Interviewer: The starting design is a 119-residue nanobody against a DUF5611 domain-containing protein from Methanomicrobiales.

Target: MQEYPIKRGLTKDLETRAVSELKNCFGVAPEKTGKGYRIAFGALKRLDVIIGAGGKTVTIDTESDLSATDVVIIDTNKRFRKFLDAVTGFSTKERVKRAKSAAEG

Starting nanobody: EVQLLESGGGLVQPGGSLRLSCAASGRTFELESMAWFRQAPGKERELVSEIFMFNLAIYADSVKGRFTISRDNSKNTLYLQMNSLKPEDTAVYYCNAERYSGGGSEYYWGQGTLVTVSS

Here is the predicted structure of the unmutated complex.
């Protein structure tokens, strides 16, 4: 389970954006869960996207399909990276840089 | 900014087992993937196994069913459990970590640990 911050200015539309980006990046419609949304895709038996209070964070929880082929694993990872970038408003590099500043401050 | 240090190599008989460790230090959070590569004398470095953000892994065909990659995020440590070792597994084993940015990837390498499988 991993929590990701949302870029300032993108918090108001987090829930709508998370749903649309799950469809856009993975090509599947999510199920509504209690606090978020769930899909199954590729190498992931379950990907849960949990919407944080005030749209300030998103929490990711997963269950992996250990029998998936290498091609499916690589594709799933690429789509997840694209999803995370689109939803948070941060690139991977920006997320690392932001976390570094917080840890050292 | 990330330092990788391998350990656990050594001499082992065919059919034996070894467990390699790679301790990551520095700015280790949000590494996108980690991997083991190996290089036998006179050969190119090859991927042995790679583990991704959601703990899924891929393996070279030559090691499938014998090797298991794992990652302990609480200890920032990558492992390779090597079972049923063969002479052809003899190589220097290298730890690798990838940090992806929108403009490209940053790669970090360890210094390697020698595994020798011989009678």
């Amino acid at each position: 389970m991993q929590e990701y911050p949302i870029k300032r200015g993108l918090t108001k539309d987090l829930e709508t954006r998370a749903v649309s980006e799950l469809k856009n990046c993975f090509g599947v419609a999510p199920e509504k869960t209690g606090k978020g949304y769930r899909i199954a895709f590729g190498a992931l038996k379950r990907l849960d996207v949990i919407i944080g209070a005030g749209g300030k964070t998103v929490t990711i929880d997963t269950e992996s399909d250990l029998s998936a082929t290498d091609v499916v694993i690589i594709d799933t990872n690429k789509r997840f990276r694209k999803f995370l970038d689109a939803v948070t408003g941060f690139s991977t590099k920006e997320r690392v840089k932001r976390a570094k500043s917080a840890a050292e401050g | 900014e990330v330092q990788l240090l391998e350990s656990g190599g050594g001499l082992v008989q065919p059919g034996g087992s070894l467990r390699l460790s790679c301790a990551a230090s520095g700015r280790t959070f949000e590494l996108e993937s980690m991997a083991w590569f190996r290089q036998a004398p006179g050969k190119e470095r090859e991927l042995v196994s790679e583990i991704f953000m959601f703990n899924l892994a891929i393996y070279a065909d030559s090691v499938k069913g014998r090797f298991t990659i794992s990652r302990d995020n609480s200890k920032n440590t990558l492992y390779l459990q090597m079972n049923s070792l063969k002479p052809e597994d003899t190589a220097v084993y290298y730890c690798n970590a990838e940090r992806y940015s929108g403009g490209g990837s940053e790669y970090y390498w360890g210094q390697g640990t020698l595994v020798t499988v011989s009678s």

With each chain numbered sequentially, how does the binder sit?

Designer: Every structure and binding effect here is computed rather than measured. The binder leans on its CDR2 loop. Its F54 lies against target L44, T62 and F80, with a backbone hydrogen bond to S64, and its L56 nestles among target A43, S64, L66 and I73. Binder F52 meets target I73 and N77, M53 meets target F80, and I58 covers target D70, I73 and I74. In CDR3, Y100 rests against target R81.

Interviewer: Does E30S+E32Q+E98Q favour or disfavour binding?

Designer: It is predicted to do neither. With these acidic side chains gone, the binder shifts: S30 reaches target V96, Q32 meets target T92, and E106 forms a salt bridge with target K93. Q98 has no lasting contact, and L56 leaves target L66. New contacts bring no net gain, so the starting design remains the parent, the best so far on which each mutant is built.

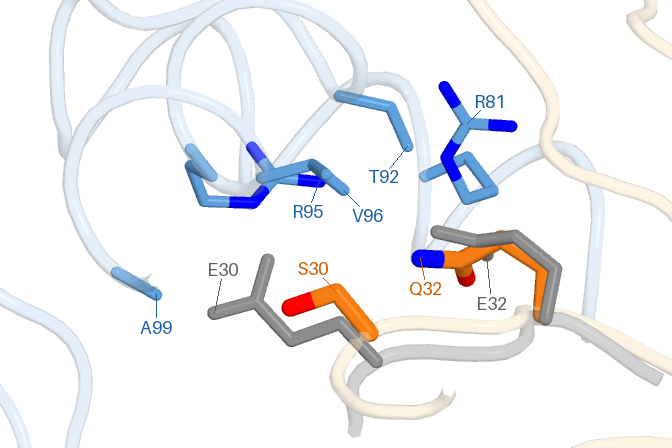
E32Q and E30S near target R81, T92, R95, V96 and A99, with old side chains gray, new ones orange and target residues blue. Each close-up shows one of several predicted models, with close polar atoms joined by dashes; the text counts only contacts that most of the models share.

Interviewer: If the I58R mutant were made, would it lose grip?

Designer: Yes, its predicted grip loosens. Isoleucine covers target D70, I73 and I74, whereas the arginine mutant cannot be placed reliably. Arginine could in principle pair with D70, but in this parent that apparently doesn't repay the loss of a compact hydrophobic side chain.

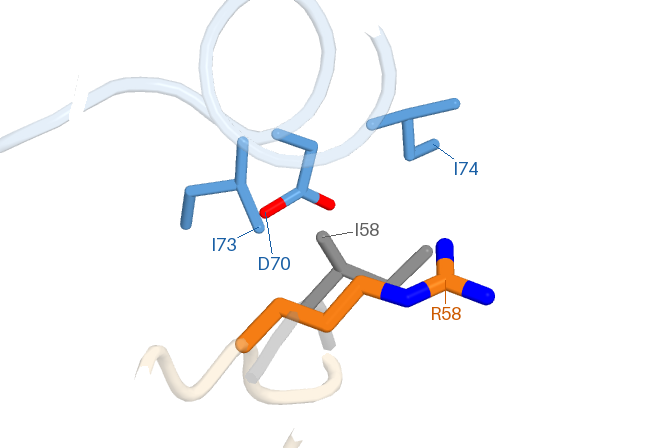
I58R beside target D70, I73 and I74.

Interviewer: Could L56V weaken the interaction?

Designer: Yes, it is expected to. Valine keeps target L66 and I73 but loses A43 and S64, probably because it is a carbon shorter. The binder also shifts, and its Y100 trades target R81 for Y4.

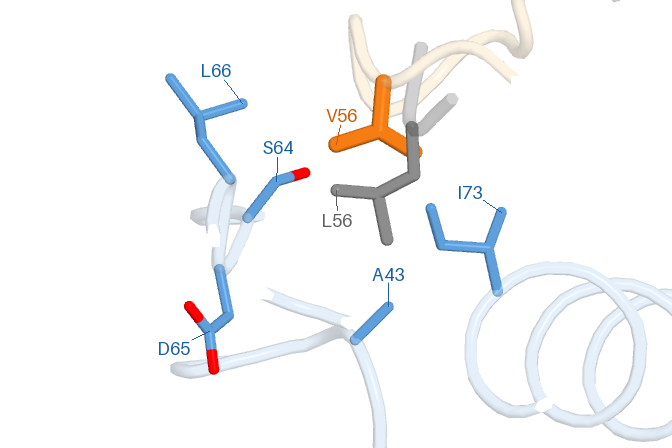
L56V among target A43, S64, L66 and I73.

Interviewer: Does F54Y make the association less stable?

Designer: Yes, far less stable in the prediction. Phenylalanine fits against target L44, T62 and F80, and with tyrosine no dependable binding arrangement emerges. The only addition is a hydroxyl, so I infer that this largely nonpolar spot lacks either room or a hydrogen-bond partner for it.

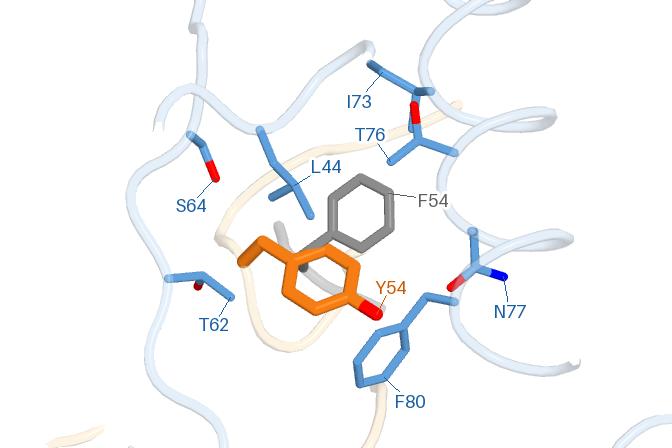
F54Y with target L44, T62, S64 and F80.

Interviewer: Is I58L favourable or unfavourable for binding?

Designer: It is computed to be unfavourable. Leucine matches isoleucine in size and greasiness, yet the mutant's position on the target is uncertain. Branching may matter against target I73 and I74, though there are no new contacts to confirm that.

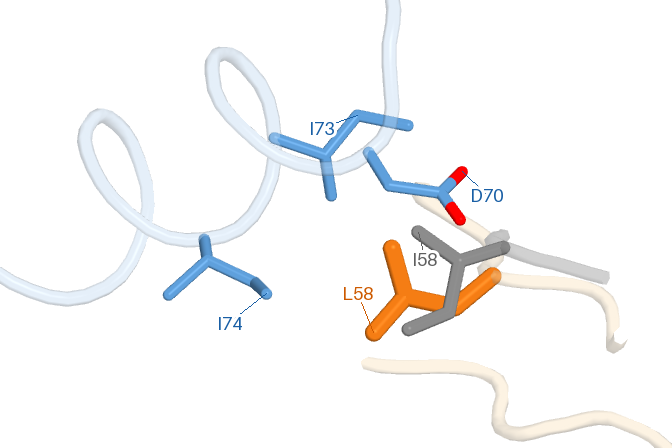
I58L beside target D70, I73 and I74.

Interviewer: Would F54I+L56F+Y100N loosen the binder's hold?

Designer: Yes, the modelled hold is far looser. The mutant removes the rings facing target F80 and R81 while adding one near target A43 and L66. It has no trustworthy placement, and the damage cannot be divided among the mutations.

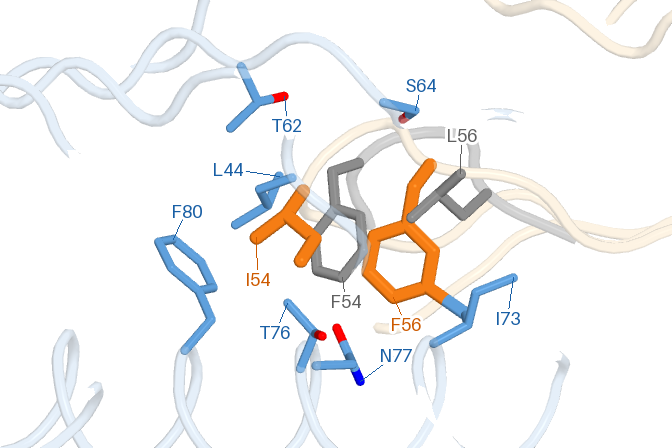
F54I and L56F near target L44, T62, S64, I73 and F80.

Interviewer: Might M53Y+A57W+I58N weaken the interaction?

Designer: Yes, a large weakening is predicted. Binder A57, which only grazes target I73, becomes very bulky, M53 by target F80 also grows, and I58 turns polar. Crowding and lost hydrophobic contact are plausible causes, but without a reliable complex they remain guesses.

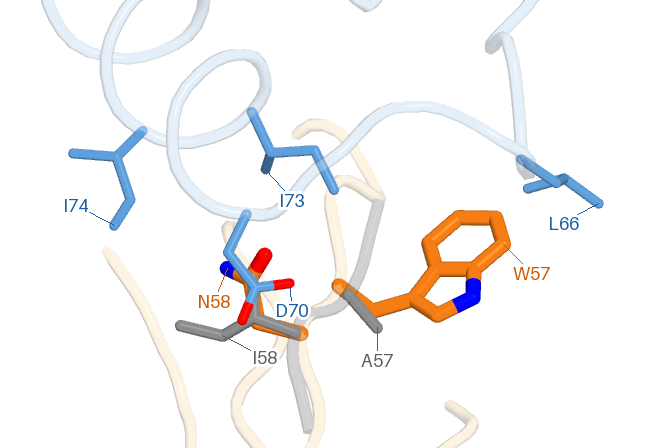
I58N and A57W, overlaid on the parent's pose, near target L66, D70, I73 and I74.

Interviewer: Does L56F alone destabilise the association?

Designer: Yes, computed stability falls sharply. Leucine fits among target A43, S64, L66 and I73, while the phenylalanine mutant finds no convincing seat. Since valine also does worse, this niche seems to select for shape as well as hydrophobicity.

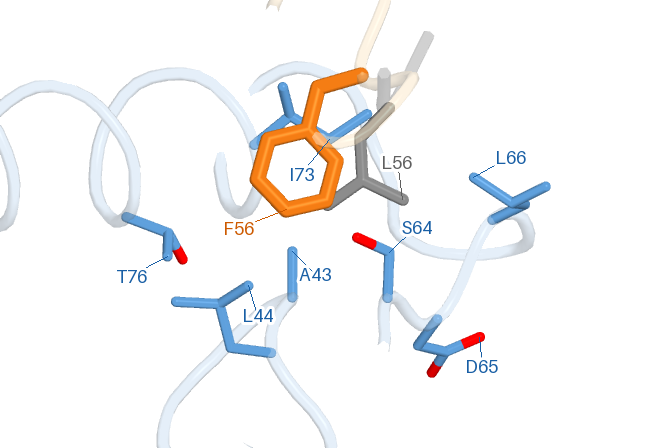
L56F among target A43, L44, S64, L66 and I73.

Interviewer: Does E30F+E32D+R99I help or hinder binding?

Designer: It is predicted to help, and becomes the parent. Binder positions 30 and 99 previously had no lasting contact. Now, with the binder shifted, F30 lies against target Y4, R95 and A99, and I99 against target T92 and K93. D32 forms a salt bridge with target R81, which the longer glutamate only brushed. Extending the interface beyond CDR2 probably helps, though no single mutation can take the credit.

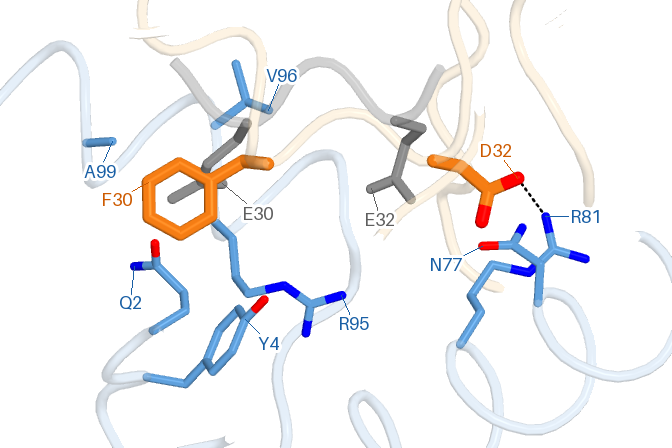
E30F and E32D with target Y4, N77, R81, R95 and A99.

Interviewer: Would T28I+L31F+I58R cost this parent its grip?

Designer: No, the predicted grip tightens, and all three are carried forward. F31 settles against target V96, which leucine only skimmed, while I28 makes no steady contact. R58 keeps target D70 and I74 but drops I73, and binder D32 gains a backbone hydrogen bond to target N77. I58R alone hurt the starting design, so either its setting now suits it or its companions outweigh its cost.

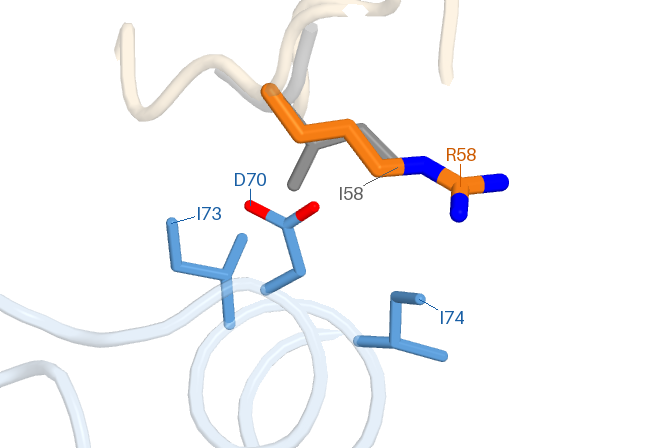
I58R facing target D70, I73 and I74.

Interviewer: Could M53F weaken the interaction?

Designer: Unlikely; it is expected to stay similar. Phenylalanine keeps methionine's contact with target F80 and the backbone hydrogen bond to N77, and adds packing against N77 and R81. The ring seems to fit without offering an advantage, so the parent keeps methionine.

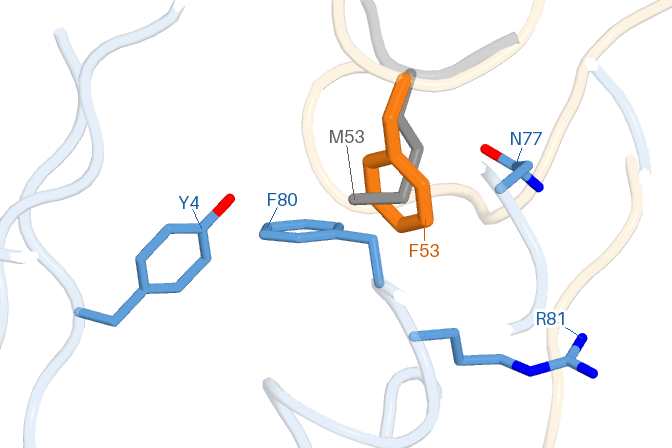
M53F near target Y4, N77, F80 and R81.

Interviewer: Is the association less stable with F29S?

Designer: No, it is modelled as more stable, and this mutant becomes the parent. Phenylalanine leaned against target Q2, whereas serine hydrogen-bonds to it. Neighbouring binder F30 gains target Q2 and V96, although binder E1 loses its backbone hydrogen bond to target K100. A small polar residue may suit the glutamine and leave F30 room to settle.

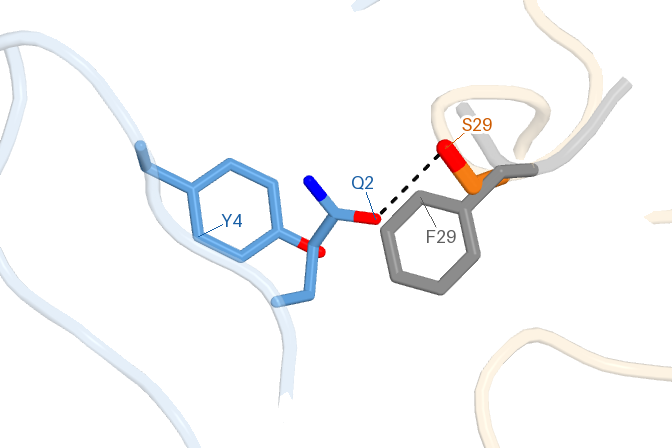
F29S beside target Q2 and Y4.

Interviewer: Does L56T favour or disfavour binding?

Designer: It disfavours binding in the prediction. Threonine retains target I73 but gives up A43, S64 and L66, and binder D32 and M53 lose their backbone hydrogen bonds to target N77. It is probably too short and polar here, and a new salt bridge from binder R58 to target D70 doesn't compensate.

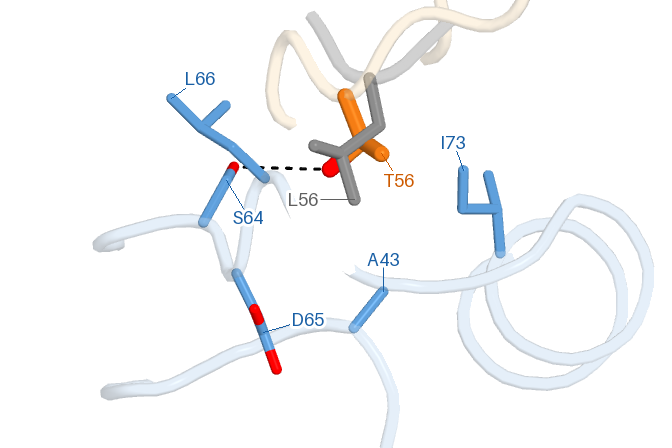
L56T among target A43, S64, L66 and I73.

Interviewer: If M53Q were made, would the grip slacken?

Designer: Yes, it is expected to. Glutamine still touches target F80 but loses methionine's contacts with N77 and R81, and the salt bridge from binder D32 to target R81 disappears. With phenylalanine tolerated, the likely problem is the polar amide.

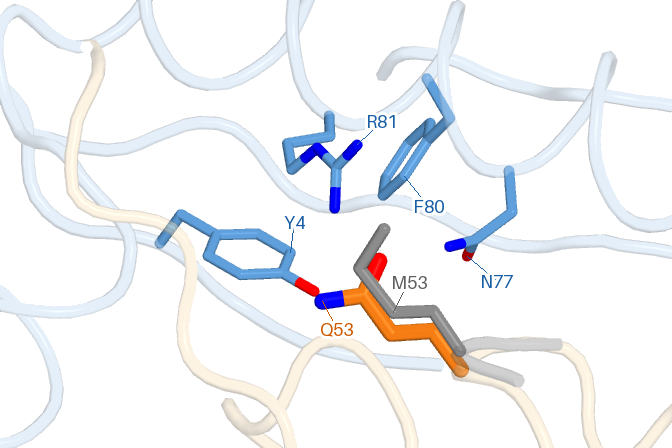
M53Q near target Y4, N77, F80 and R81.

Interviewer: Could S29I+R58E+Y59K weaken the interaction?

Designer: Yes, severely, according to the prediction. I29 lacks the hydroxyl for bonding to target Q2, and E58 would bring negative charge near target D70, while the replaced Y59 had no steady contact. The mutant has no dependable placement, so a lost bond and charge repulsion are only inferences.

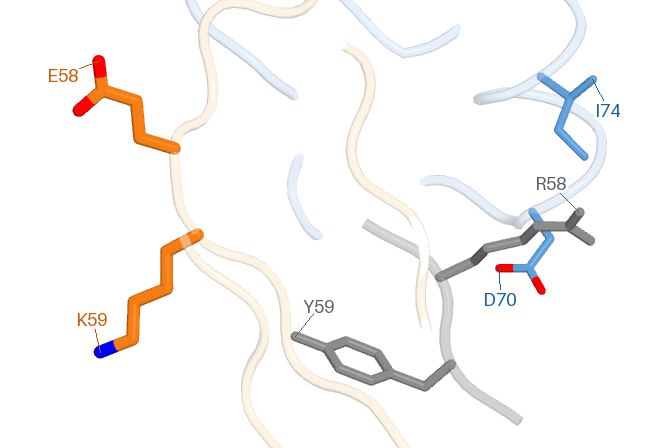
R58E and Y59K, overlaid on the parent's pose, near target D70 and I74.

Interviewer: Does L56W+Y100R+E106D make the complex less stable?

Designer: Yes, its computed stability is far lower. Tryptophan hydrogen-bonds to the backbone of target A43 and reaches L44, T76 and N77, but leaves L66. R100 loses tyrosine's contact with target R81, and D106 keeps the salt bridge to target K93 without the packing. Binder S29 also loses its bond to target Q2. The big ring may gain contacts at the wider interface's expense, but the other mutations could be responsible too.

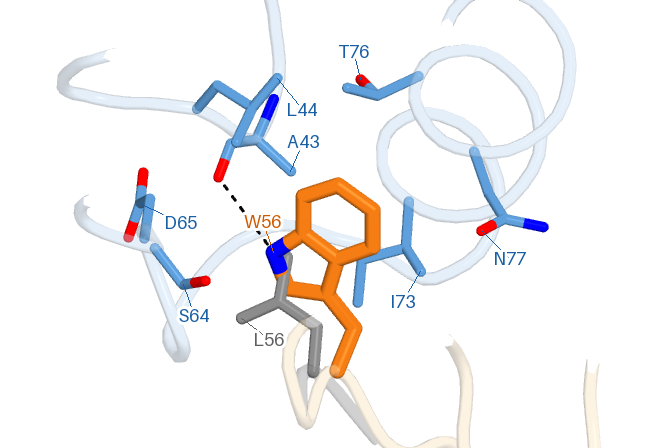
L56W among target A43, L44, S64, I73, T76 and N77.

Interviewer: Does L56V+Y59W+S101G work for or against binding?

Designer: Strongly against, in the prediction. Valine loses target A43 and L66, glycine only grazes target K93 where serine rested against it, and W59, like the tyrosine, finds no lasting partner. L56V hurt on its own earlier, so it probably contributes, and glycine may also make CDR3 floppier.

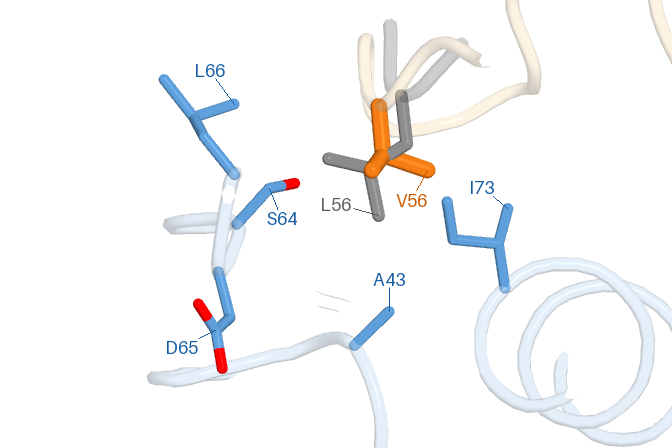
L56V with target A43, S64, D65, L66 and I73.

Interviewer: Would an F31P+M53P+R58I mutant lose grip?

Designer: Yes, its predicted grip loosens greatly. P31 loses target V96, and P53 loses target F80, R81 and the backbone hydrogen bond to N77. Proline restricts the backbone and has no amide hydrogen to donate, so both loops may be distorted. I58 regains target I73 without rescuing the mutant.

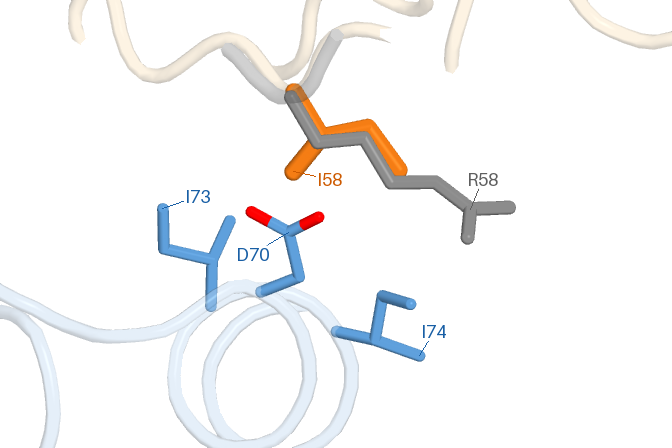
R58I beside target D70, I73 and I74.

Interviewer: Which design comes out best overall?

Designer: The one carrying T28I+F29S+E30F+L31F+E32D+I58R+R99I. It is predicted to bind far better than the start, with a confidently modelled interface.

Final nanobody: EVQLLESGGGLVQPGGSLRLSCAASGRISFFDSMAWFRQAPGKERELVSEIFMFNLARYADSVKGRFTISRDNSKNTLYLQMNSLKPEDTAVYYCNAEIYSGGGSEYYWGQGTLVTVSS

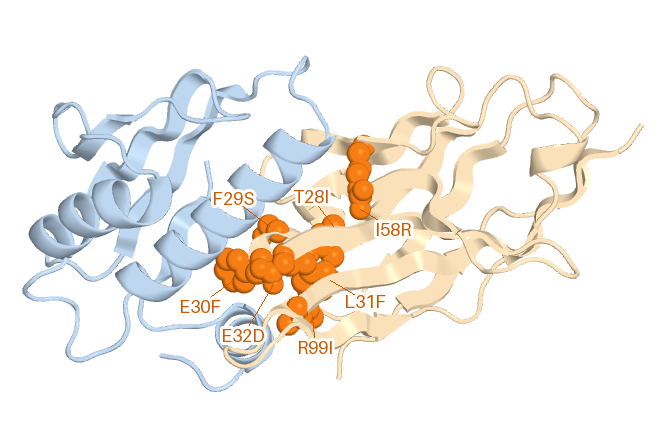
The whole final complex, with the target pale blue, the binder pale orange and side chains that differ from the start as orange spheres.

Interviewer: What does this target want from a binder?

Designer: The predictions favour a closely fitted hydrophobic core in CDR2. That means phenylalanine at 54 against target L44, T62 and F80, leucine at 56 among target A43, S64, L66 and I73, and methionine or phenylalanine at 53 by target F80. Binder F52, never varied, covers target I73, I74 and N77. Position 58 seems to depend on context: isoleucine beats leucine and arginine at the start, yet the best design has arginine beside target D70.

Around that core, they favour a wider interface. In CDR1, serine at 29 hydrogen-bonds to target Q2, aromatic rings at 30 and 31 cover the patch around target Y4 and V96, and aspartate at 32 pairs with target R81. In CDR3, I99, Y100, S101 and E106 gather around target T92 and K93, supplying packing, backbone hydrogen bonds and a salt bridge. Among the retained mutations, only F29S shows its benefit in isolation.

They argue against tyrosine at 54, shorter or bulkier residues at 56, and glutamine at 53. Prolines in the contacting loops and an acid at 58 also look risky, though that evidence comes only from combined mutations.